# Fitting a minibinder to a deacylase from Exiguobacterium

The surface covered by this 64-residue binder lay mostly toward the C-terminal end of its target, the Cys-tRNA(Pro)/Cys-tRNA(Cys) deacylase from Exiguobacterium. It combined a short strand, whose backbone offered hydrogen bonds, with largely hydrophobic side chains from neighbouring helices.

Target sequence: MSKTNVERLLKQSKIDFESLTYPVDLDDLSAEAVARKINYPLSTIFKTLVLKMVENKYAFVVISGEEELSLKAAAKALHSKKVALVPMKDLEGLTGYVRGGVSAIGAKKNFPVLLSDRAMNEAFIILSAGKRGHQVRLSPYDFLAFTQGILFTNG

Starting binder: MFKFKMYAPPKTKGKEKYMVVLLGVDSDGTTYSLNLNNVTLKEAKKIFKKFKKELEKKEREKKQ

The two are predicted to dock like this:
Amino acid sequence: MSKTNVERLLKQSKIDFESLTYPVDLDDLSAEAVARKINYPLSTIFKTLVLKMVENKYAFVVISGEEELSLKAAAKALHSKKVALVPMKDLEGLTGYVRGGVSAIGAKKNFPVLLSDRAMNEAFIILSAGKRGHQVRLSPYDFLAFTQGILFTNG
Amino acid sequence: MFKFKMYAPPKTKGKEKYMVVLLGVDSDGTTYSLNLNNVTLKEAKKIFKKFKKELEKKEREKKQ
């Protein structure tokens, strides 16, 4: 099985992680479907969204599959007046990742990374390895250290 | 009025230094966080006390 760039970078940095794979259903890319397929609680499955800030700046935001994003909370954490979700149709051109495969780890763009403080209640978090059907499971502390991520309270 | 939290991993036998995250949230819901790389828990607690003091000072000065 081919390793993703995310997995390669984590290994190079000597970060403990587990690779998880699952069969992709293109009609259901939800965090709930991922949780069911890999048999982990939804609370440990984290989804990565892309935000557009004022002045055409962008950020990754990583929240639990149980959460809905608070744009207000994210804007405050980024010290930006306003943020908006980047539409799914624009993600590939902007990031190089496809829908259901967006990862804050190893992204070519140096966007700031927000992580919901819900992650700190888990021994590990599970998030995309940058390819549909591929997840990595790692400590939220290692995630924050690697991404230089910013912890925030999501609403 | 701030709410503060310090996040540290569980102690691991033979490990002295950790990655620790400090979090403060003000009354407007604005988040302030500080990542402490490679610190002892004793050092982290000392820095957390200073972190709280500085943020509370900033909040008081904003209201004057």

Every structure and effect on binding here was computed by a prediction model, and none was measured. Each step made a pair of substitutions in the reference, meaning the best design up to that point. Residues numbered above 64 always belong to the target.

## The face around the target's Y141 and L151

Step 1 made M19→F and D28→E. On the binder's second strand, M19 had rested against the target's L144 and A145, while the backbone of loop residue D28 hydrogen-bonded to K76. Predicted affinity went up, and this variant became the reference. F19 kept both contacts and added Y141, and E28 kept the backbone bond. The ring plausibly covered the hydrophobic patch more fully, though neither substitution was tested alone.

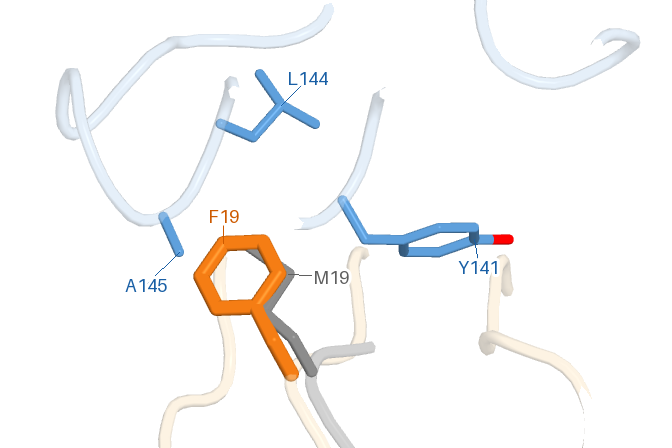
M19→F beside the target's Y141, L144 and A145, with the old side chain gray, the new one orange and target residues blue. The close-ups each come from a single predicted structure, whose polar contacts are dashed; some don't hold up in repeat predictions, and the text doesn't count them.

Step 2 tried F19→T and L23→M. F19 had spanned Y141, L144 and A145, and L23, farther along the strand, had touched D117 and L151. Per the model, the pair probably impaired recognition severely. T19 reached only Y141, M23 traded D117 for F152 and T153, and the binder's T30 lost a contact with K76. Threonine was likely too short for the patch.

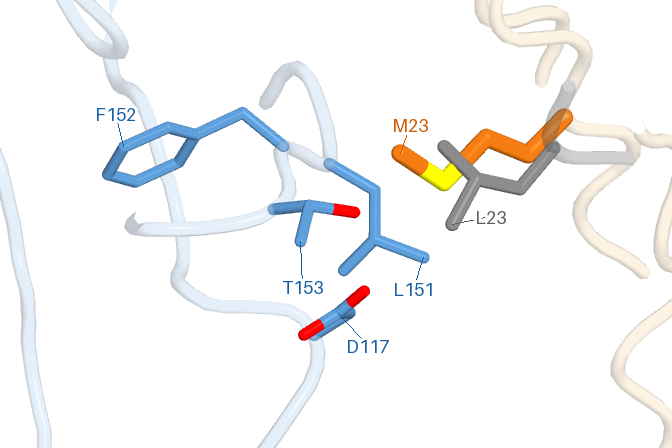
L23→M with the target's D117, L151, F152 and T153.

Step 3 combined V21→L, at a second-strand position touching L151, with E28→D, at the backbone bond to K76. One would expect this variant to bind much more weakly than the reference. D28 kept its bond and L21 added Y141 and L144, but T30 left K76, and the binder's S33 lost its packing and hydrogen bond with L151. The larger leucine may have propped the surfaces apart.

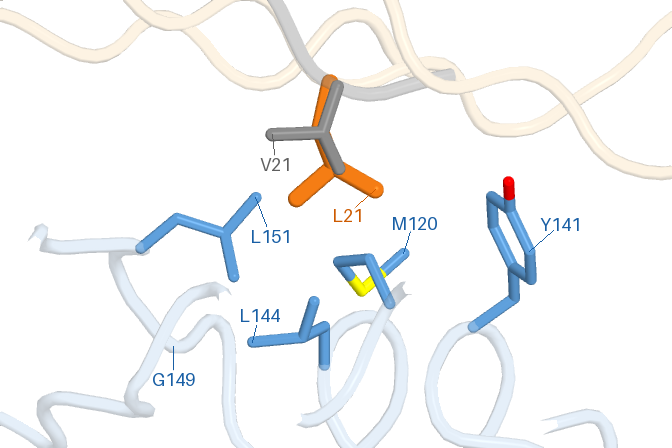
V21→L among the target's M120, Y141, L144, G149 and L151.

Step 4 introduced Y7→M and V21→W. From the first strand, Y7 had lain against M120, Y141 and L151, the last of which V21 also touched. With these substitutions, the predicted interaction was badly undermined. The model could not place the binder reliably, so crowding by tryptophan and loss of the tyrosine ring remained guesses.

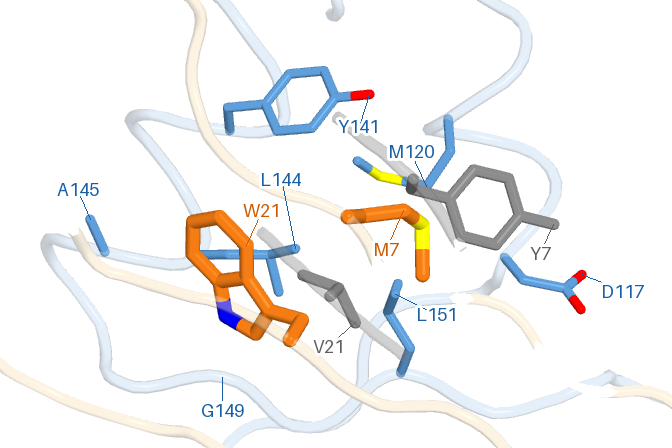
Y7→M and V21→W with the target's D117, M120, Y141, L144, A145, G149 and L151.

Step 5 revisited those neighbours of L151 with Y7→K and V21→I. Predicted affinity fell sharply. Again no trustworthy arrangement emerged, although a charged lysine would seem ill suited to such hydrophobic surroundings.

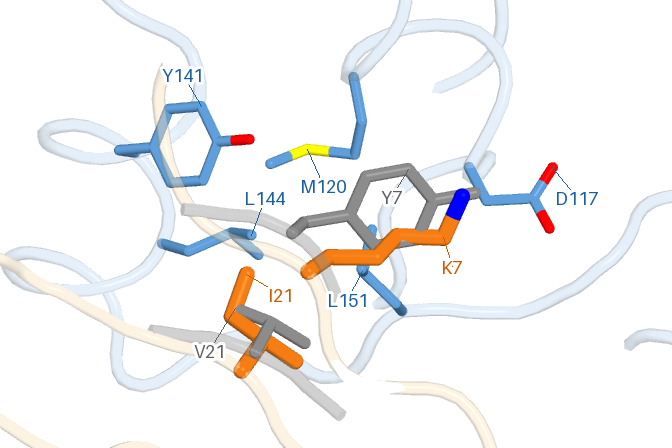
Y7→K and V21→I near the target's D117, M120, Y141, L144 and L151.

## The third strand and the target's strand edge

Step 6 paired Y7→H, at the contact with M120, Y141 and L151, with T31→V, where the binder's third strand met F152. The model suggested that recognition was greatly impaired. H7 kept the tyrosine's partners, and V31 added A77 and a backbone hydrogen bond to H79. However, T30 lost K76 and S33 lost both its links to L151, so the strand may have shifted out of position.

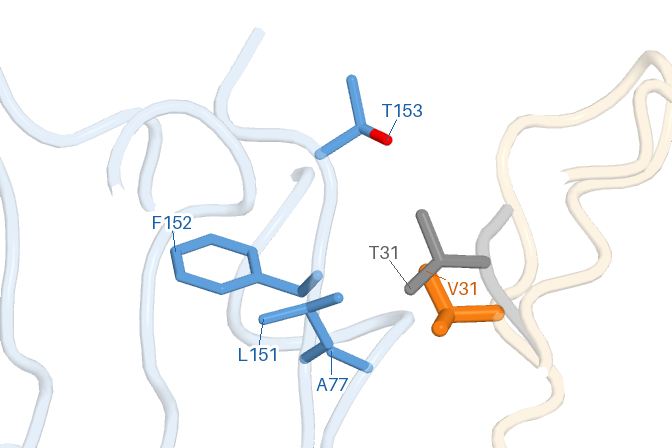
T31→V beside the target's A77, L151, F152 and T153.

Step 7 made T31→I and N35→S. T31 had touched F152, and N35, on the same strand, had hydrogen-bonded to the backbone of G149. Much weaker binding would be expected of this variant. Its placement was too uncertain to interpret, though each substitution altered a polar side chain facing the target's strand edge.

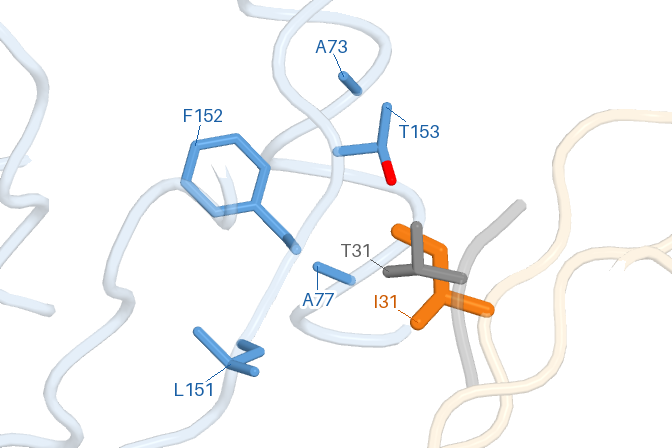
T31→I with the target's A73, A77, L151, F152 and T153.

## The binder's loops and second strand

Step 8 tried A8→T and F19→W. The backbone of loop residue A8 had hydrogen-bonded to Y141, which F19 touched along with L144 and A145. The modelled interaction weakened greatly. T8 kept the bond, but W19 contacted only A145, and S33 stopped packing against L151. Tryptophan may have been too bulky to sit where phenylalanine had.

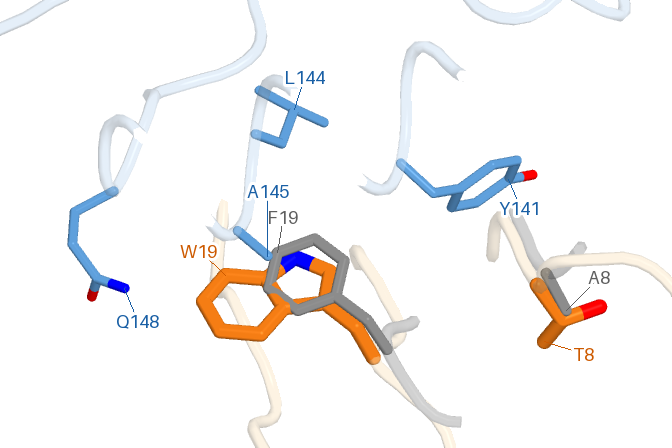
F19→W and A8→T near the target's Y141, L144, A145 and Q148.

Step 9 combined A8→L, at that bond to Y141, with V21→I, over L151. Predicted affinity dropped steeply. L8 preserved the bond and I21 gained Y141 and L144, while S33 lost its hydrogen bond and packing with L151. This echoed step 3, suggesting that extra bulk at position 21 came at the neighbouring strand's expense.

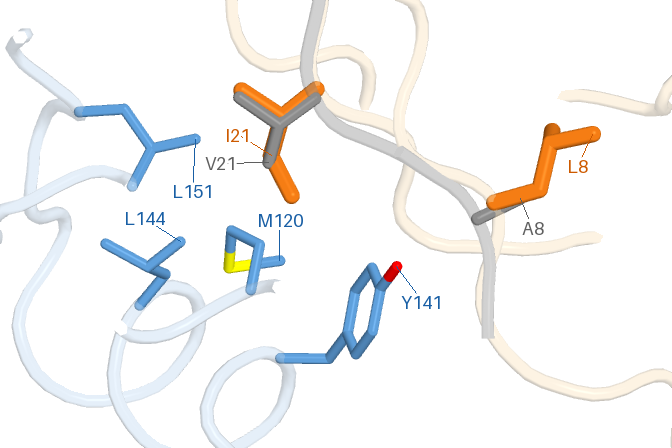
V21→I and A8→L with the target's M120, Y141, L144 and L151.

Step 10 introduced L23→Y and E28→Q. L23 had leaned on D117 and L151, and E28 had bonded to K76 through its backbone. According to the model, recognition probably suffered heavily. Yet Q28 kept its bond, and Y23 added packing on F152 and hydrogen bonds to D117, T153 and the backbone of F152 and T153. The contacts did not explain the result, though glutamine did remove a negative charge near the target's lysine.

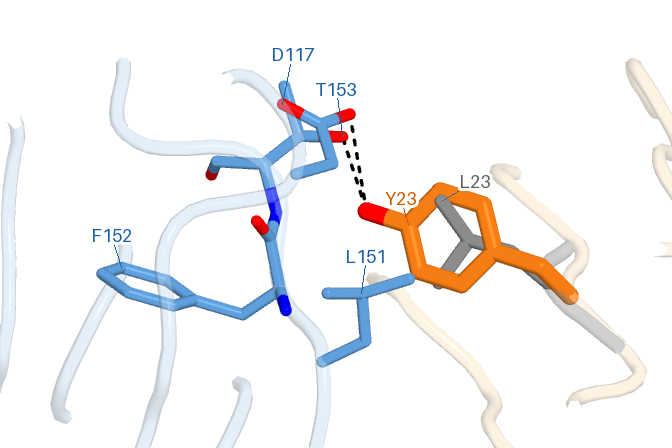
L23→Y among the target's D117, L151, F152 and T153.

Step 11 made Y7→L and F19→Y. Both original rings had touched Y141, with Y7 also covering M120 and L151, and F19 covering L144 and A145. One would expect far weaker binding than with the reference. No dependable pose was found, leaving it unclear whether the lost ring or the added hydroxyl mattered more.

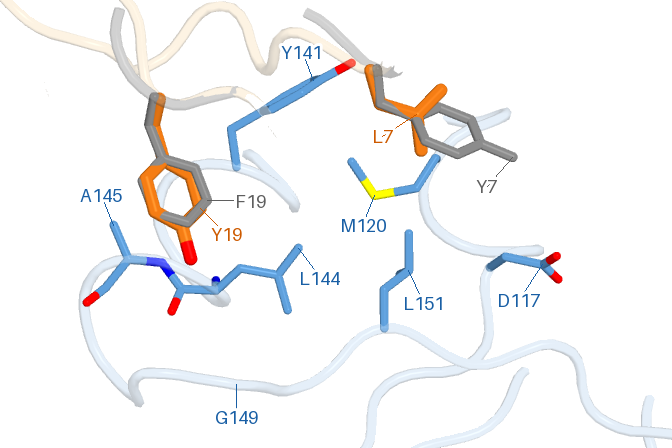
F19→Y and Y7→L, laid onto the reference's pose, with the target's D117, M120, Y141, L144, A145, G149 and L151.

## Around the target's L151 and F152

Step 12 tried T31→S and L41→I. T31 had rested on F152, whereas L41, in the binder's helix, had no consistent contact with the target. The predicted interaction was strengthened, and this variant became the reference, carrying F19, E28, S31 and I41. S31 still touched F152 and hydrogen-bonded to the backbone of T153. A smaller side chain may have fitted more easily, although I41, still away from the target, could have helped through the binder's fold.

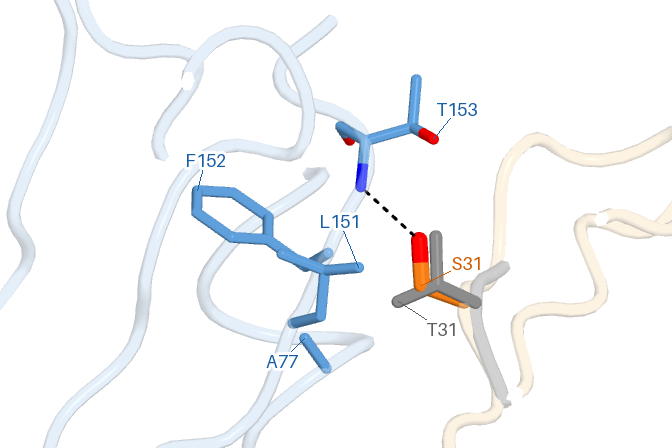
T31→S beside the target's A77, L151, F152 and T153.

Step 13 paired Y7→L with E28→M. Y7 had bridged M120, Y141 and L151, and E28 had made the backbone bond to K76. Predicted affinity went down a long way. L7 no longer reached L151, while M28 kept the bond without the negative charge. Either loss could have contributed.

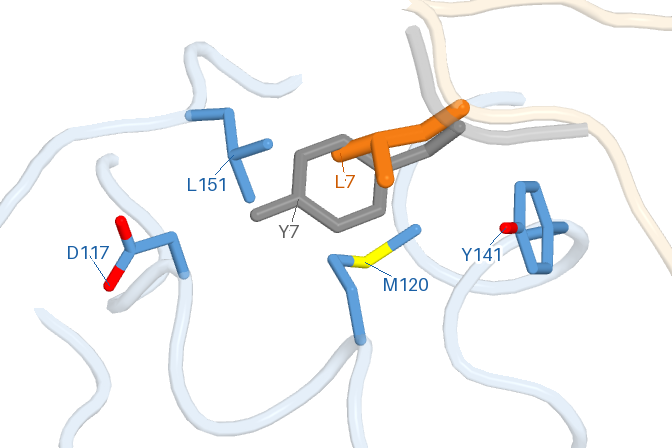
Y7→L with the target's D117, M120, Y141 and L151.

Step 14 made L23→M and S31→T. L23 had touched D117 and L151, and S31 had engaged F152 and the backbone of T153. Per the model, the pair probably impaired recognition. Both new residues kept those contacts, but S33 stopped packing on L151, hinting at a poorer fit. Since threonine also bonded to T153 here, that bond was not unique to serine.

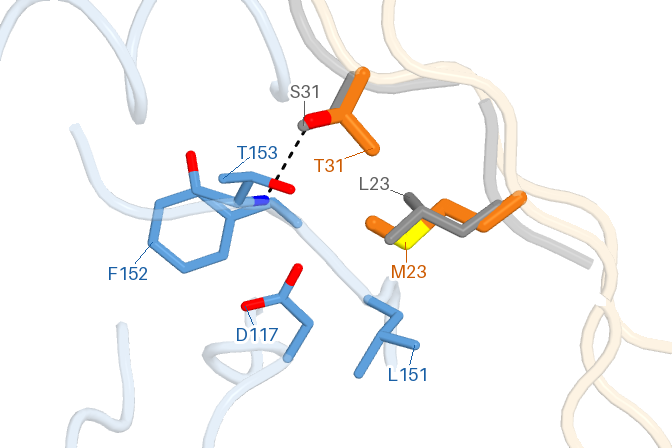
L23→M and S31→T near the target's D117, L151, F152 and T153.

Step 15 introduced S31→V and S33→M. These serines had hydrogen-bonded to the backbone of T153 and L151, respectively, while touching F152 and L151. The variant would be expected to bind much more weakly. The model settled on no reliable placement, perhaps because neither larger side chain had a hydroxyl to offer the target's backbone.

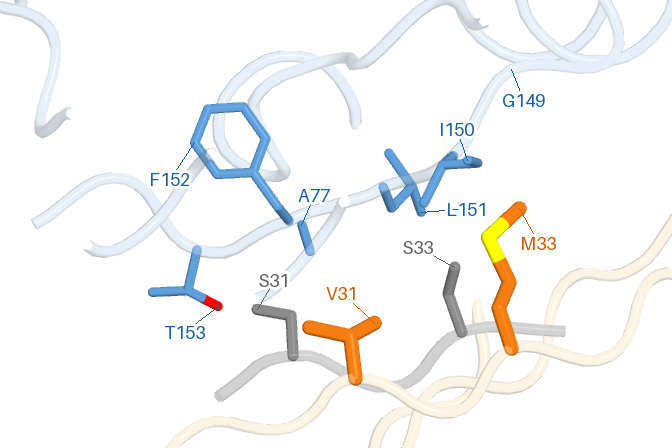
S31→V and S33→M along the target's A77, G149, I150, L151, F152 and T153.

## The loop beside the target's Y141

Step 16 tried P9→M and T30→E. Loop residue P9 had lain against Y141, and T30, on the third strand, against K76. Once these were made, the predicted interaction was undermined. Both contacts survived and the binder's V25 gained one with T153, but A8 lost its backbone bond to Y141. Proline's rigidity may have helped hold the loop in shape.

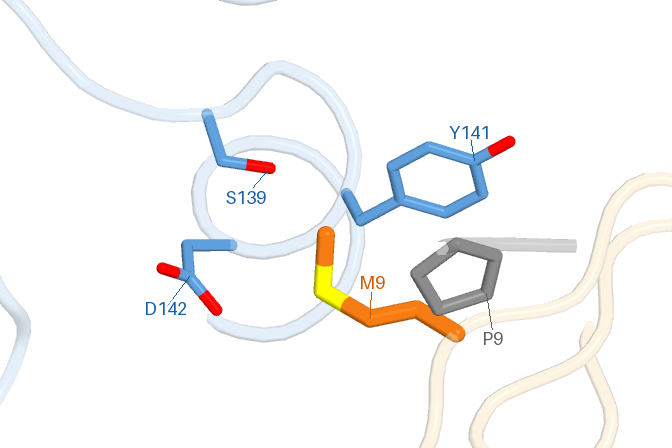
P9→M near the target's S139, Y141 and D142.

Step 17 combined A8→N and P9→F, replacing the residues that had met Y141 through a backbone bond and through packing, respectively. Predicted affinity decreased greatly. F9 still lay against Y141, but N8 only grazed it, again suggesting a rearranged loop.

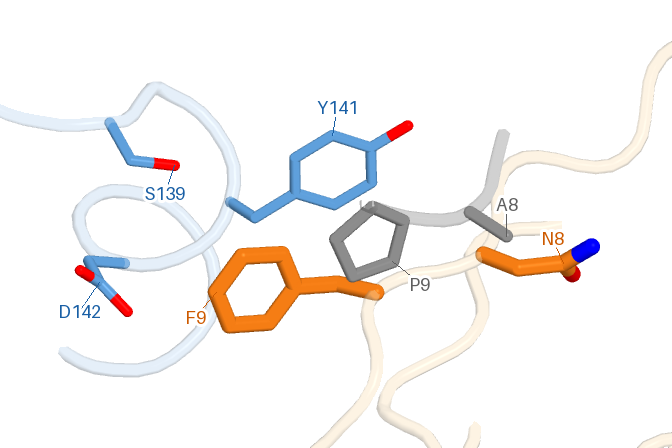
P9→F and A8→N with the target's S139, Y141 and D142.

Step 18 made P9→K and F19→N. P9 had touched Y141, and F19 had covered Y141, L144 and A145. The model indicated that recognition was probably impaired. K9 stayed on Y141 and hydrogen-bonded to S139, and V21 picked up L144, but N19 retained only Y141. Those gains apparently did not offset losing the ring and the proline.

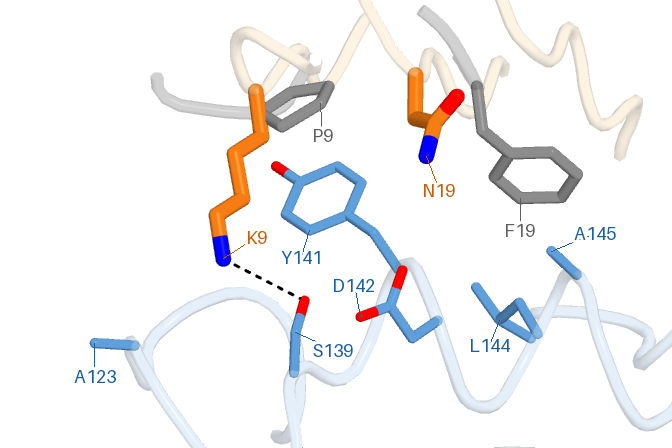
F19→N and P9→K with the target's A123, S139, Y141, D142, L144 and A145.

## The whole interface

The best design was that of step 12, carrying M19→F, D28→E, T31→S and L41→I. It was predicted to bind far better than the starting binder, with a confidently modelled interface.

Best design: MFKFKMYAPPKTKGKEKYFVVLLGVDSEGTSYSLNLNNVTIKEAKKIFKKFKKELEKKEREKKQ

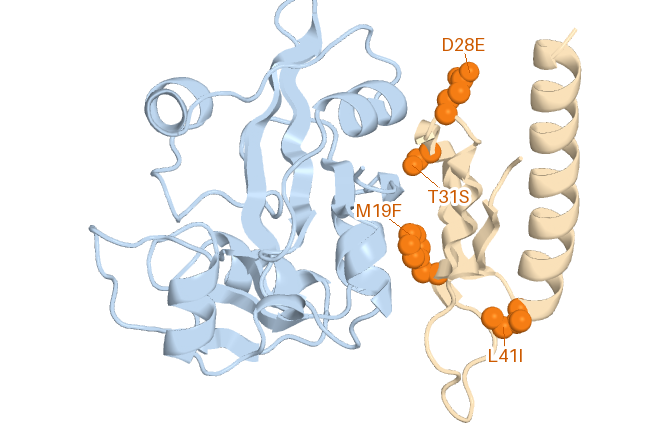
The whole complex, with the target pale blue, the binder pale orange and side chains that differ from the start as orange spheres.

Because substitutions came in pairs, preferences at single positions remained inferences. The predictions favored a hydrophobic centre of well-matched sizes: tyrosine at binder position 7 across the target's M120, Y141 and L151, phenylalanine at 19 over Y141, L144 and A145, a compact valine at 21 and leucine at 23. Alanine at 8 and proline at 9 suited the loop against Y141.

Along the target's strand edge, they favored small polar side chains, with S31, S33 and N35 bonding to the backbone of T153, L151 and G149. Near K76, the best design had T30 and an acidic E28, although the backbone bond there tolerated several side chains.

The predictions argued against replacing Y7 or P9, enlarging position 21, putting short polar or oversized residues at 19, and making the third strand's polar positions hydrophobic. Extra contacts alone were a poor guide, especially when they came at the cost of S33's hold on the target's L151.